The target is an intestinal-like fatty acid-binding protein from Arvicolinae, the rodent group that includes voles and lemmings. Its site spanned a helical segment and the neighboring loops and strands, and the binder was a 78-residue miniprotein with three helices.

Target sequence: MAFDGSWKVNRNENYETFMEKMGINVVKRKLAMHDNLKLTIRQEGNKFIIKESCRFRNIDVVFELGVNFDYTLADGTELKGTWSLEGNKLTAKFTRVDNGKELIDICEVSGDELIQTYIYEGVEAKRFFKRE

Starting binder: SEEESNAFLMRLLRRLVRALRQGASMEEVRRLAKEFLFAVYFGPEAEFSEEALEGFNFEAYSREELREFFEALEEDLQ

Every structure and outcome here was computed, and none was measured. In the starting model, the binder's helices covered target Val26, Val27, Lys28, Lys30, Leu31 and His34, while its long loop ran alongside target Arg55, Phe56, Arg57 and Asn58. Residues below belong to the binder unless marked as the target's. Each design was built on the baseline, meaning the best binder up to that point.

Introducing p.Tyr41Phe/p.Gly55Pro lowered the predicted affinity. Tyr41, in the second helix, had touched target Leu31, Arg57 and Ala74, but without its hydroxyl the ring kept only the leucine. In the loop, Gly55 had made a backbone hydrogen bond to target Asn58. Proline, which has no amide hydrogen and restricts the backbone, did not make it. Either loss could explain the result, and the starting binder remained the baseline.

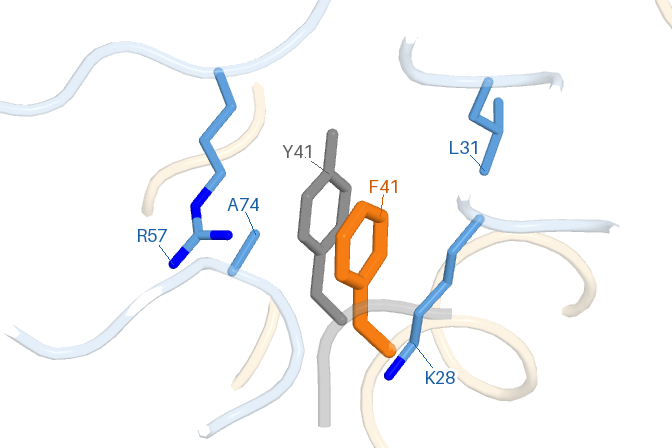
Binder p.Tyr41Phe near target Lys28, Leu31, Arg57 and Ala74, with the old side chain in gray, the new one in orange and target residues in blue. These views use one predicted model apiece and draw its polar contacts as dashes; the text follows the consensus of the predictions, so the two can differ.

The binder bearing p.Phe56Leu/p.Tyr61Pro/p.Phe69Ile/p.Phe70Leu fell far below the baseline in predicted binding. All the replaced rings, from the loop and third helix, had rested against target Phe56, and Phe69 had also reached target Leu31, His34 and Arg55. The variant could not be placed reliably on the target. Removing so much aromatic surface probably dismantled the pocket around the target's phenylalanine.

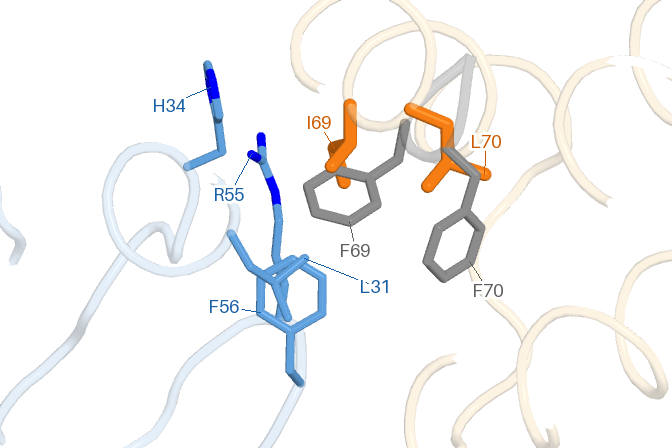
Binder p.Phe69Ile/p.Phe70Leu with target Leu31, His34, Arg55 and Phe56.

Following p.Leu9Arg/p.Leu66Phe, the binder was predicted to bind more strongly. Arg9, in the first helix, preserved the leucine's contact with target Val27 and added a hydrogen bond to target Asn25, despite the like charge of target Lys28 nearby. Phe66, in the third helix, met target Phe56 as the leucine had, but with a broader, aromatic face. Phe58 joined that cluster and Glu2 bonded to target Asn25, although Tyr61 lost its bond to the backbone of target Arg55. Either mutation may have helped, and both entered the baseline.

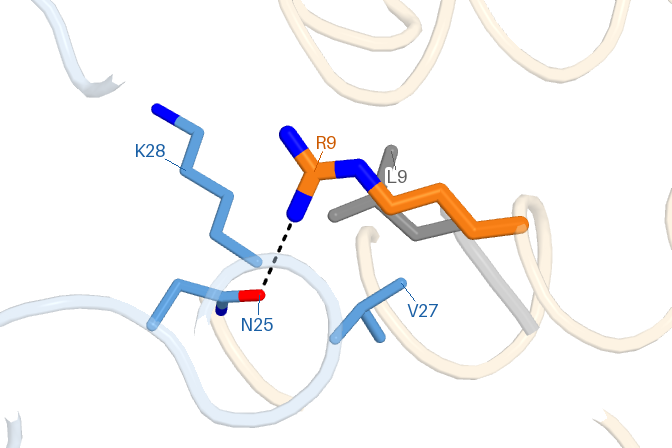
Binder p.Leu9Arg with target Asn25, Val27 and Lys28.

Introducing p.Gln22Glu/p.Leu37Met/p.Glu54Gly/p.Gly55Asp raised the predicted affinity. Gly55 had only grazed the target in the preceding model, whereas Asp55 formed a salt bridge with target Arg57 and restored the backbone bond to target Asn58. Met37 took over the leucine's contact with target Leu31, and positions 22 and 54 made no lasting contact before or after. The charge pair was the most visible explanation, though it was not tested alone. All four mutations were carried forward.

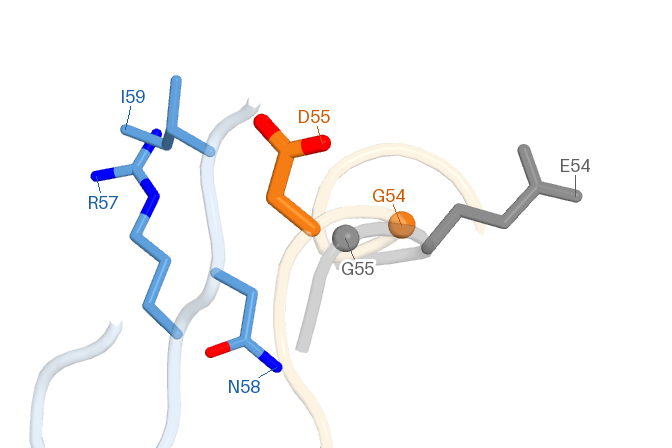
Binder p.Glu54Gly/p.Gly55Asp beside target Arg57, Asn58 and Ile59.

The binder bearing p.Glu35Arg/p.Glu47Pro performed like the baseline in the prediction. Position 35 in the second helix and position 47 in the loop had no persistent target contact with either residue, which probably explains why a charge reversal and a proline mattered so little. Neither was adopted.

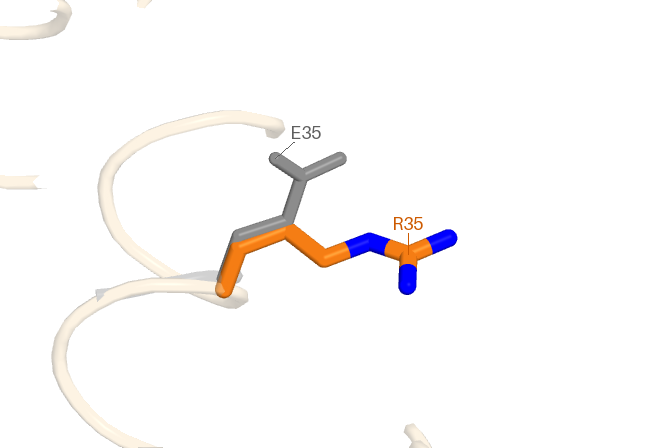
Binder p.Glu35Arg, with no target residue close enough to be drawn.

Following p.Phe38His/p.Phe42Val/p.Tyr61Pro/p.Phe70Tyr, the binder was expected to bind about as strongly as before. Positions 38 and 42 lay outside the interface. Tyr61, however, had been touching target Phe56 and hydrogen bonding to its backbone, and proline did neither. Tyr70 and the unchanged Phe58 also lost touch with that residue. The contacts did not explain the tolerance, but it suggested that part of the aromatic cluster was dispensable. The baseline stayed as it was.

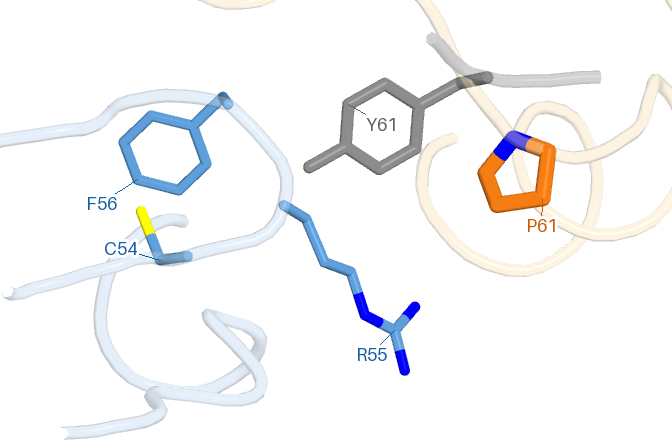
Binder p.Tyr61Pro near target Cys54, Arg55 and Phe56.

Introducing p.Glu2Ile/p.Asp55Met/p.Glu68Arg/p.Leu73Ala sharply lowered the predicted affinity. Met55 leaned on target Arg57 but made neither the salt bridge nor the backbone bond to target Asn58. Ala73 was too short to reproduce the leucine's packing against target Lys30 and Leu31. Ile2 could not hydrogen bond to target Asn25, and Asn6 lost its bond there too. Arg68, like the glutamate before it, only brushed target Arg55. With losses across the site, no single mutation could be blamed.

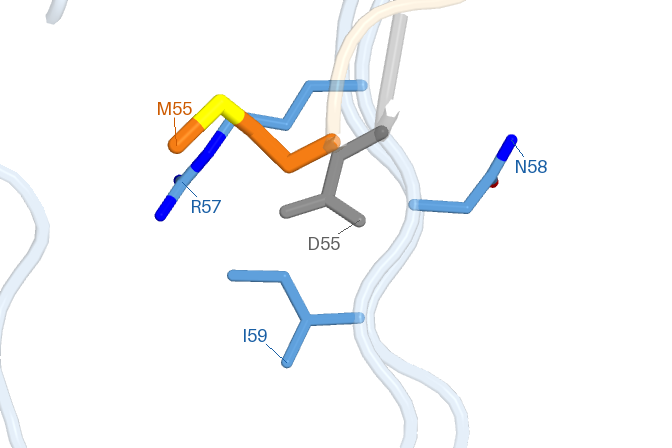
Binder p.Asp55Met beside target Arg57, Asn58 and Ile59.

The binder bearing p.Arg9Leu/p.Asp55Gly/p.Tyr61His/p.Phe66Met underperformed the baseline in predicted binding. Much of the interface survived. Leu9 touched target Val27, which by then was Arg9's only steady partner, and His61 and Met66 still met target Phe56, with His61 bonding to the backbone of target Arg55 instead. Gly55 kept the backbone bond to target Asn58 but gave up the salt bridge. That missing charge pair was a plausible cause, as was the loss of the ring at 66.

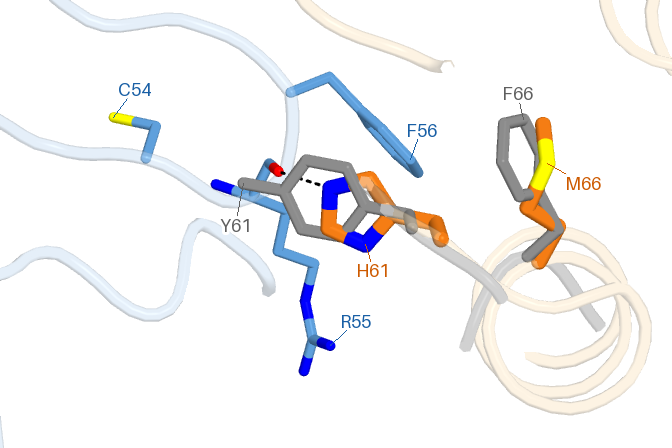
Binder p.Tyr61His/p.Phe66Met with target Cys54, Arg55 and Phe56.

Following p.Phe58Thr/p.Phe69Tyr, the binder was predicted to bind far more weakly. The small Thr58 scarcely reached target Phe56, and Tyr41 slipped away from target Leu31. Tyr69 retained the phenylalanine's partners, target Leu31, His34, Arg55 and Phe56. A hydroxyl can be costly to bury in such a crowded spot, but the contacts could not separate that possibility from the loss of the ring at 58.

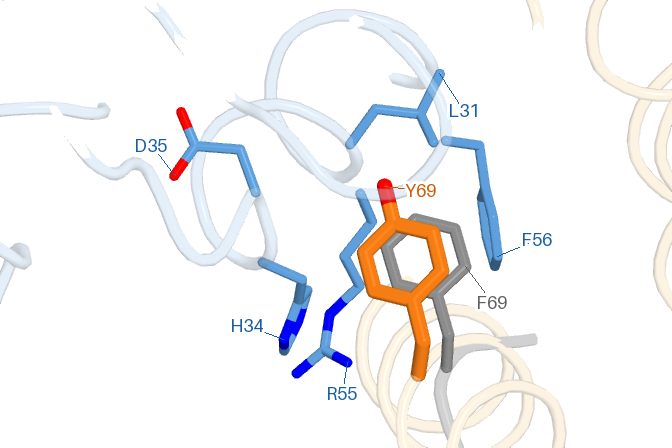
Binder p.Phe69Tyr among target Leu31, His34, Asp35, Arg55 and Phe56.

Introducing p.Glu68Asp/p.Leu73Lys greatly reduced the predicted affinity and left no trustworthy model of the complex. Glu68 had been marginal, just skimming target Arg55, so suspicion fell on position 73. There, lysine put a positive charge where leucine had nestled against target Leu31 and the positively charged target Lys30. Together with the alanine design, this suggested a need for a sizable nonpolar side chain.

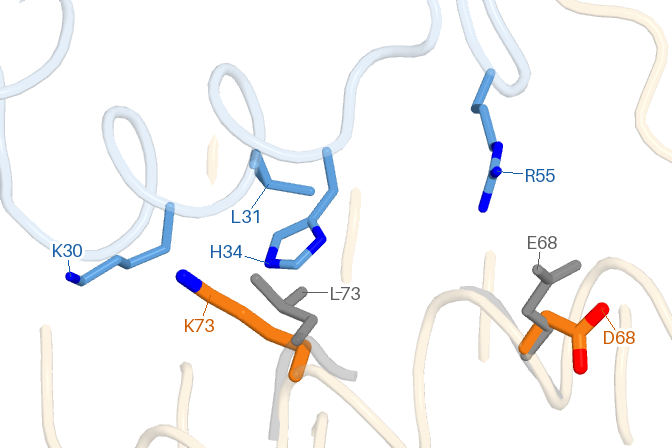
Binder p.Glu68Asp/p.Leu73Lys, laid onto the earlier design's pose, with target Lys30, Leu31, His34 and Arg55.

The binder bearing p.Asn57Phe/p.Phe69Met was predicted to do far worse than the baseline. Phe57 kept the asparagine's backbone bond to target Phe56 and added packing against target Arg57 and Asn58. Met69 held on to target Arg55 and Phe56 but no longer reached target Leu31 or His34. Tyr41 also left target Leu31, and Tyr61 shifted from target Phe56 to the backbone of target Arg55. The added packing apparently could not offset these losses, which hinted that Phe69 mattered as a link between the target's helix and loop.

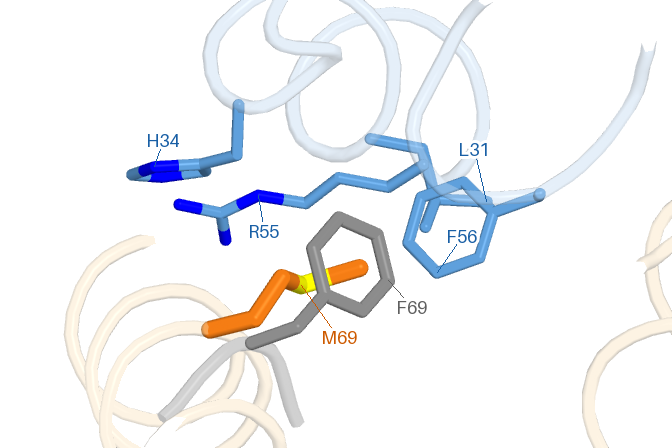
Binder p.Phe69Met with target Leu31, His34, Arg55 and Phe56.

Following p.Phe70Met/p.Leu77Arg, predicted binding was much weaker, and the binder's position on the target became uncertain. Phe70 had touched target Phe56, while Leu77, at the end of the third helix, had covered target Val26, Val27 and Lys30. Because Tyr70 had earlier lost its contact at no apparent cost, Arg77 was the likelier problem, bringing a positive charge to a greasy patch beside a lysine. A need for an aromatic ring at 70 could not be excluded.

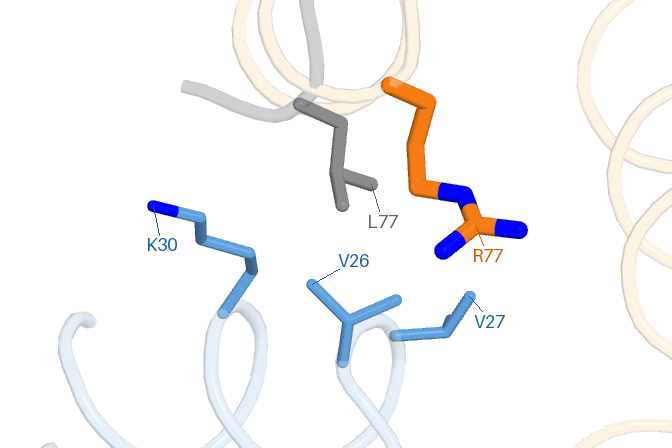
Binder p.Leu77Arg against target Val26, Val27 and Lys30.

Introducing p.Val40Ile/p.Phe69Leu lowered the predicted affinity by a large margin. Ile40, in the second helix, kept the valine's contacts with target Val27 and Lys28 but lost target Leu31. Leu69 touched the same residues as phenylalanine, yet Tyr41 parted from target Leu31 and Asp76 lost its salt bridge to target Lys30. Small changes in shape may have altered how the helices sat on the target, even with nonpolar chemistry preserved.

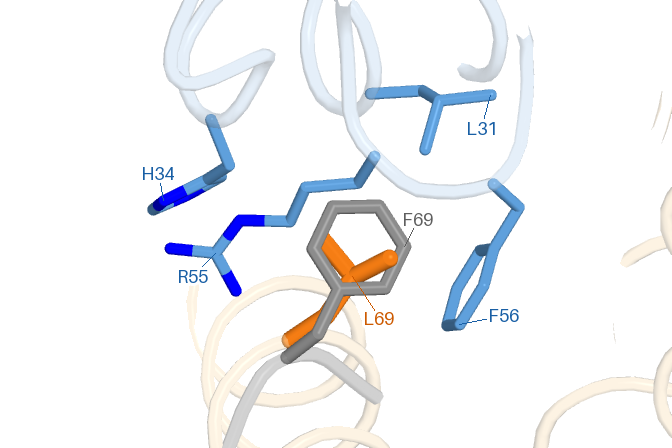
Binder p.Phe69Leu with target Leu31, His34, Arg55 and Phe56.

The binder bearing p.Met37Ala/p.Asp55Asn/p.Phe56Tyr/p.Tyr61Leu trailed the baseline in predicted binding. Ala37 fell short of target Leu31. Asn55, shaped like aspartate but neutral, kept the backbone bond and lost the salt bridge, again pointing to the value of the charge. Tyr56 preserved the packing on target Phe56 and Arg57. Leu61 touched target Arg55 and Phe56 without a hydrogen bond, and Phe66 drifted off target Phe56, so several losses may have contributed.

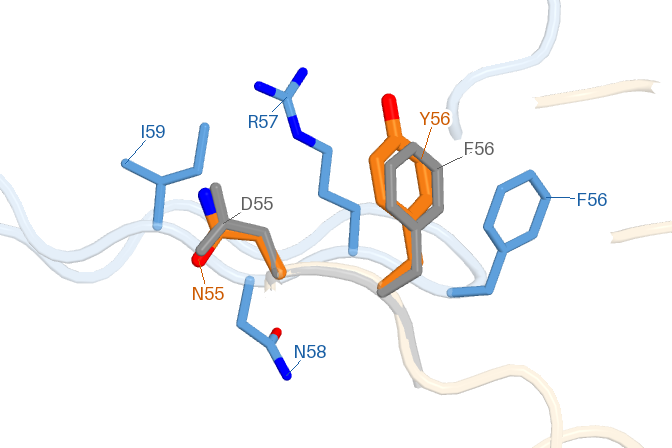
Binder p.Asp55Asn/p.Phe56Tyr with target Phe56, Arg57, Asn58 and Ile59.

Following p.Tyr41Gln/p.Phe58Leu/p.Tyr61Arg/p.Phe66Leu, the binder was expected to bind more weakly. Gln41 gave up target Leu31 and Ala74 for a glancing contact with target Lys28. Both leucines still touched target Phe56, though with smaller side chains, while Arg61 left it and bonded to the backbone of target Arg55. Asp55 also lost its backbone bond to target Asn58. Thinner packing around target Leu31 and Phe56 was a reasonable explanation.

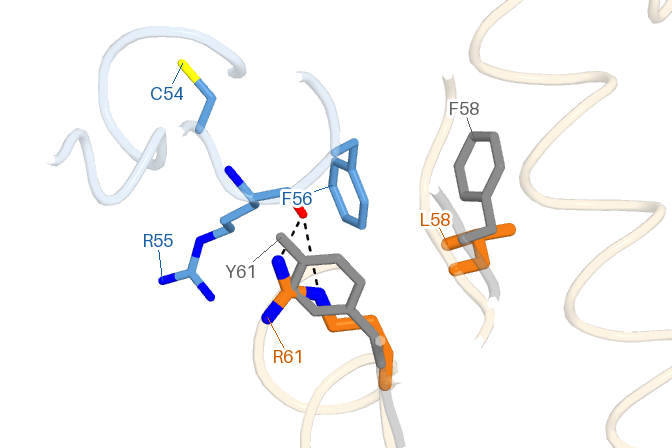
Binder p.Phe58Leu/p.Tyr61Arg with target Cys54, Arg55 and Phe56.

Introducing p.Asn57Tyr/p.Phe58Met cut the predicted affinity steeply, and no dependable bound arrangement emerged. Asn57 had made a backbone bond to target Phe56, and Phe58 had rested against the same residue. As with phenylalanine at 57, a bulky ring may have disturbed the loop, although the flexible methionine at 58 could equally have been responsible.

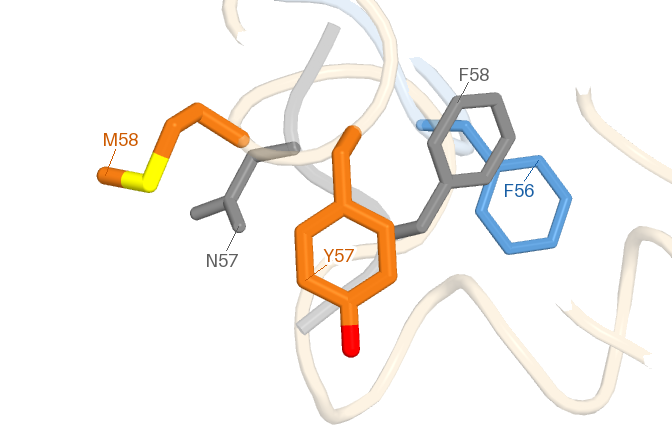
Binder p.Asn57Tyr/p.Phe58Met, laid onto the earlier design's pose, beside target Phe56.

The best design overall was therefore the one carrying p.Leu9Arg/p.Gln22Glu/p.Leu37Met/p.Glu54Gly/p.Gly55Asp/p.Leu66Phe. It was predicted to bind far better than the starting binder, with a confidently modelled interface.

Final binder: SEEESNAFRMRLLRRLVRALREGASMEEVRRLAKEFMFAVYFGPEAEFSEEALGDFNFEAYSREEFREFFEALEEDLQ

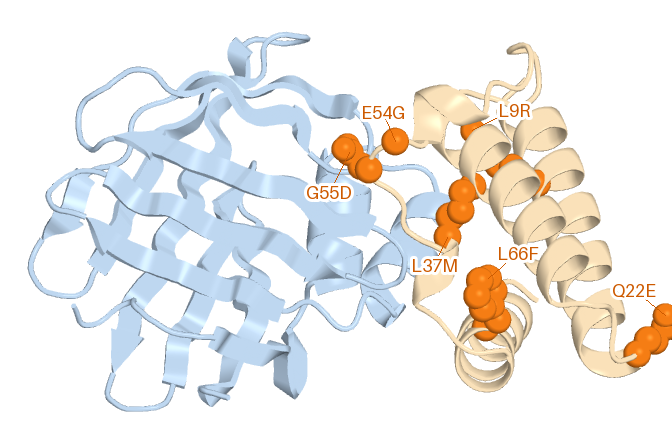
The whole final complex, with the target in pale blue, the binder in pale orange and the side chains that differ from the start as orange spheres.

Since the mutations always came in groups, the preferences at individual positions remain inferences. Along the target's helix, the predictions favored close nonpolar packing, with Phe36, Met37, Val40, Tyr41, Leu73 and Leu77 covering target Val26, Val27 and Leu31. Around target Phe56 they favored aromatic rings at binder positions 56, 58, 66 and especially 69, where phenylalanine spanned the target's helix and loop and every design with a replacement fared far worse. The contacts from positions 61 and 70 seemed more expendable.

At the edges, the predictions favored a negatively charged Asp55 facing target Arg57, along with backbone hydrogen bonds from binder positions 55 and 57. The best model also had Arg9 against target Val27, Glu2 and Asn6 bonded to target Asn25, and Asp76 paired with target Lys30 and His34. The changes to avoid, on these predictions, were positive charge at 73 or 77, shrinking the side chains that cover target Leu31, removing the charge at 55, placing bulky rings at 57 and replacing Phe69, even with a close chemical relative.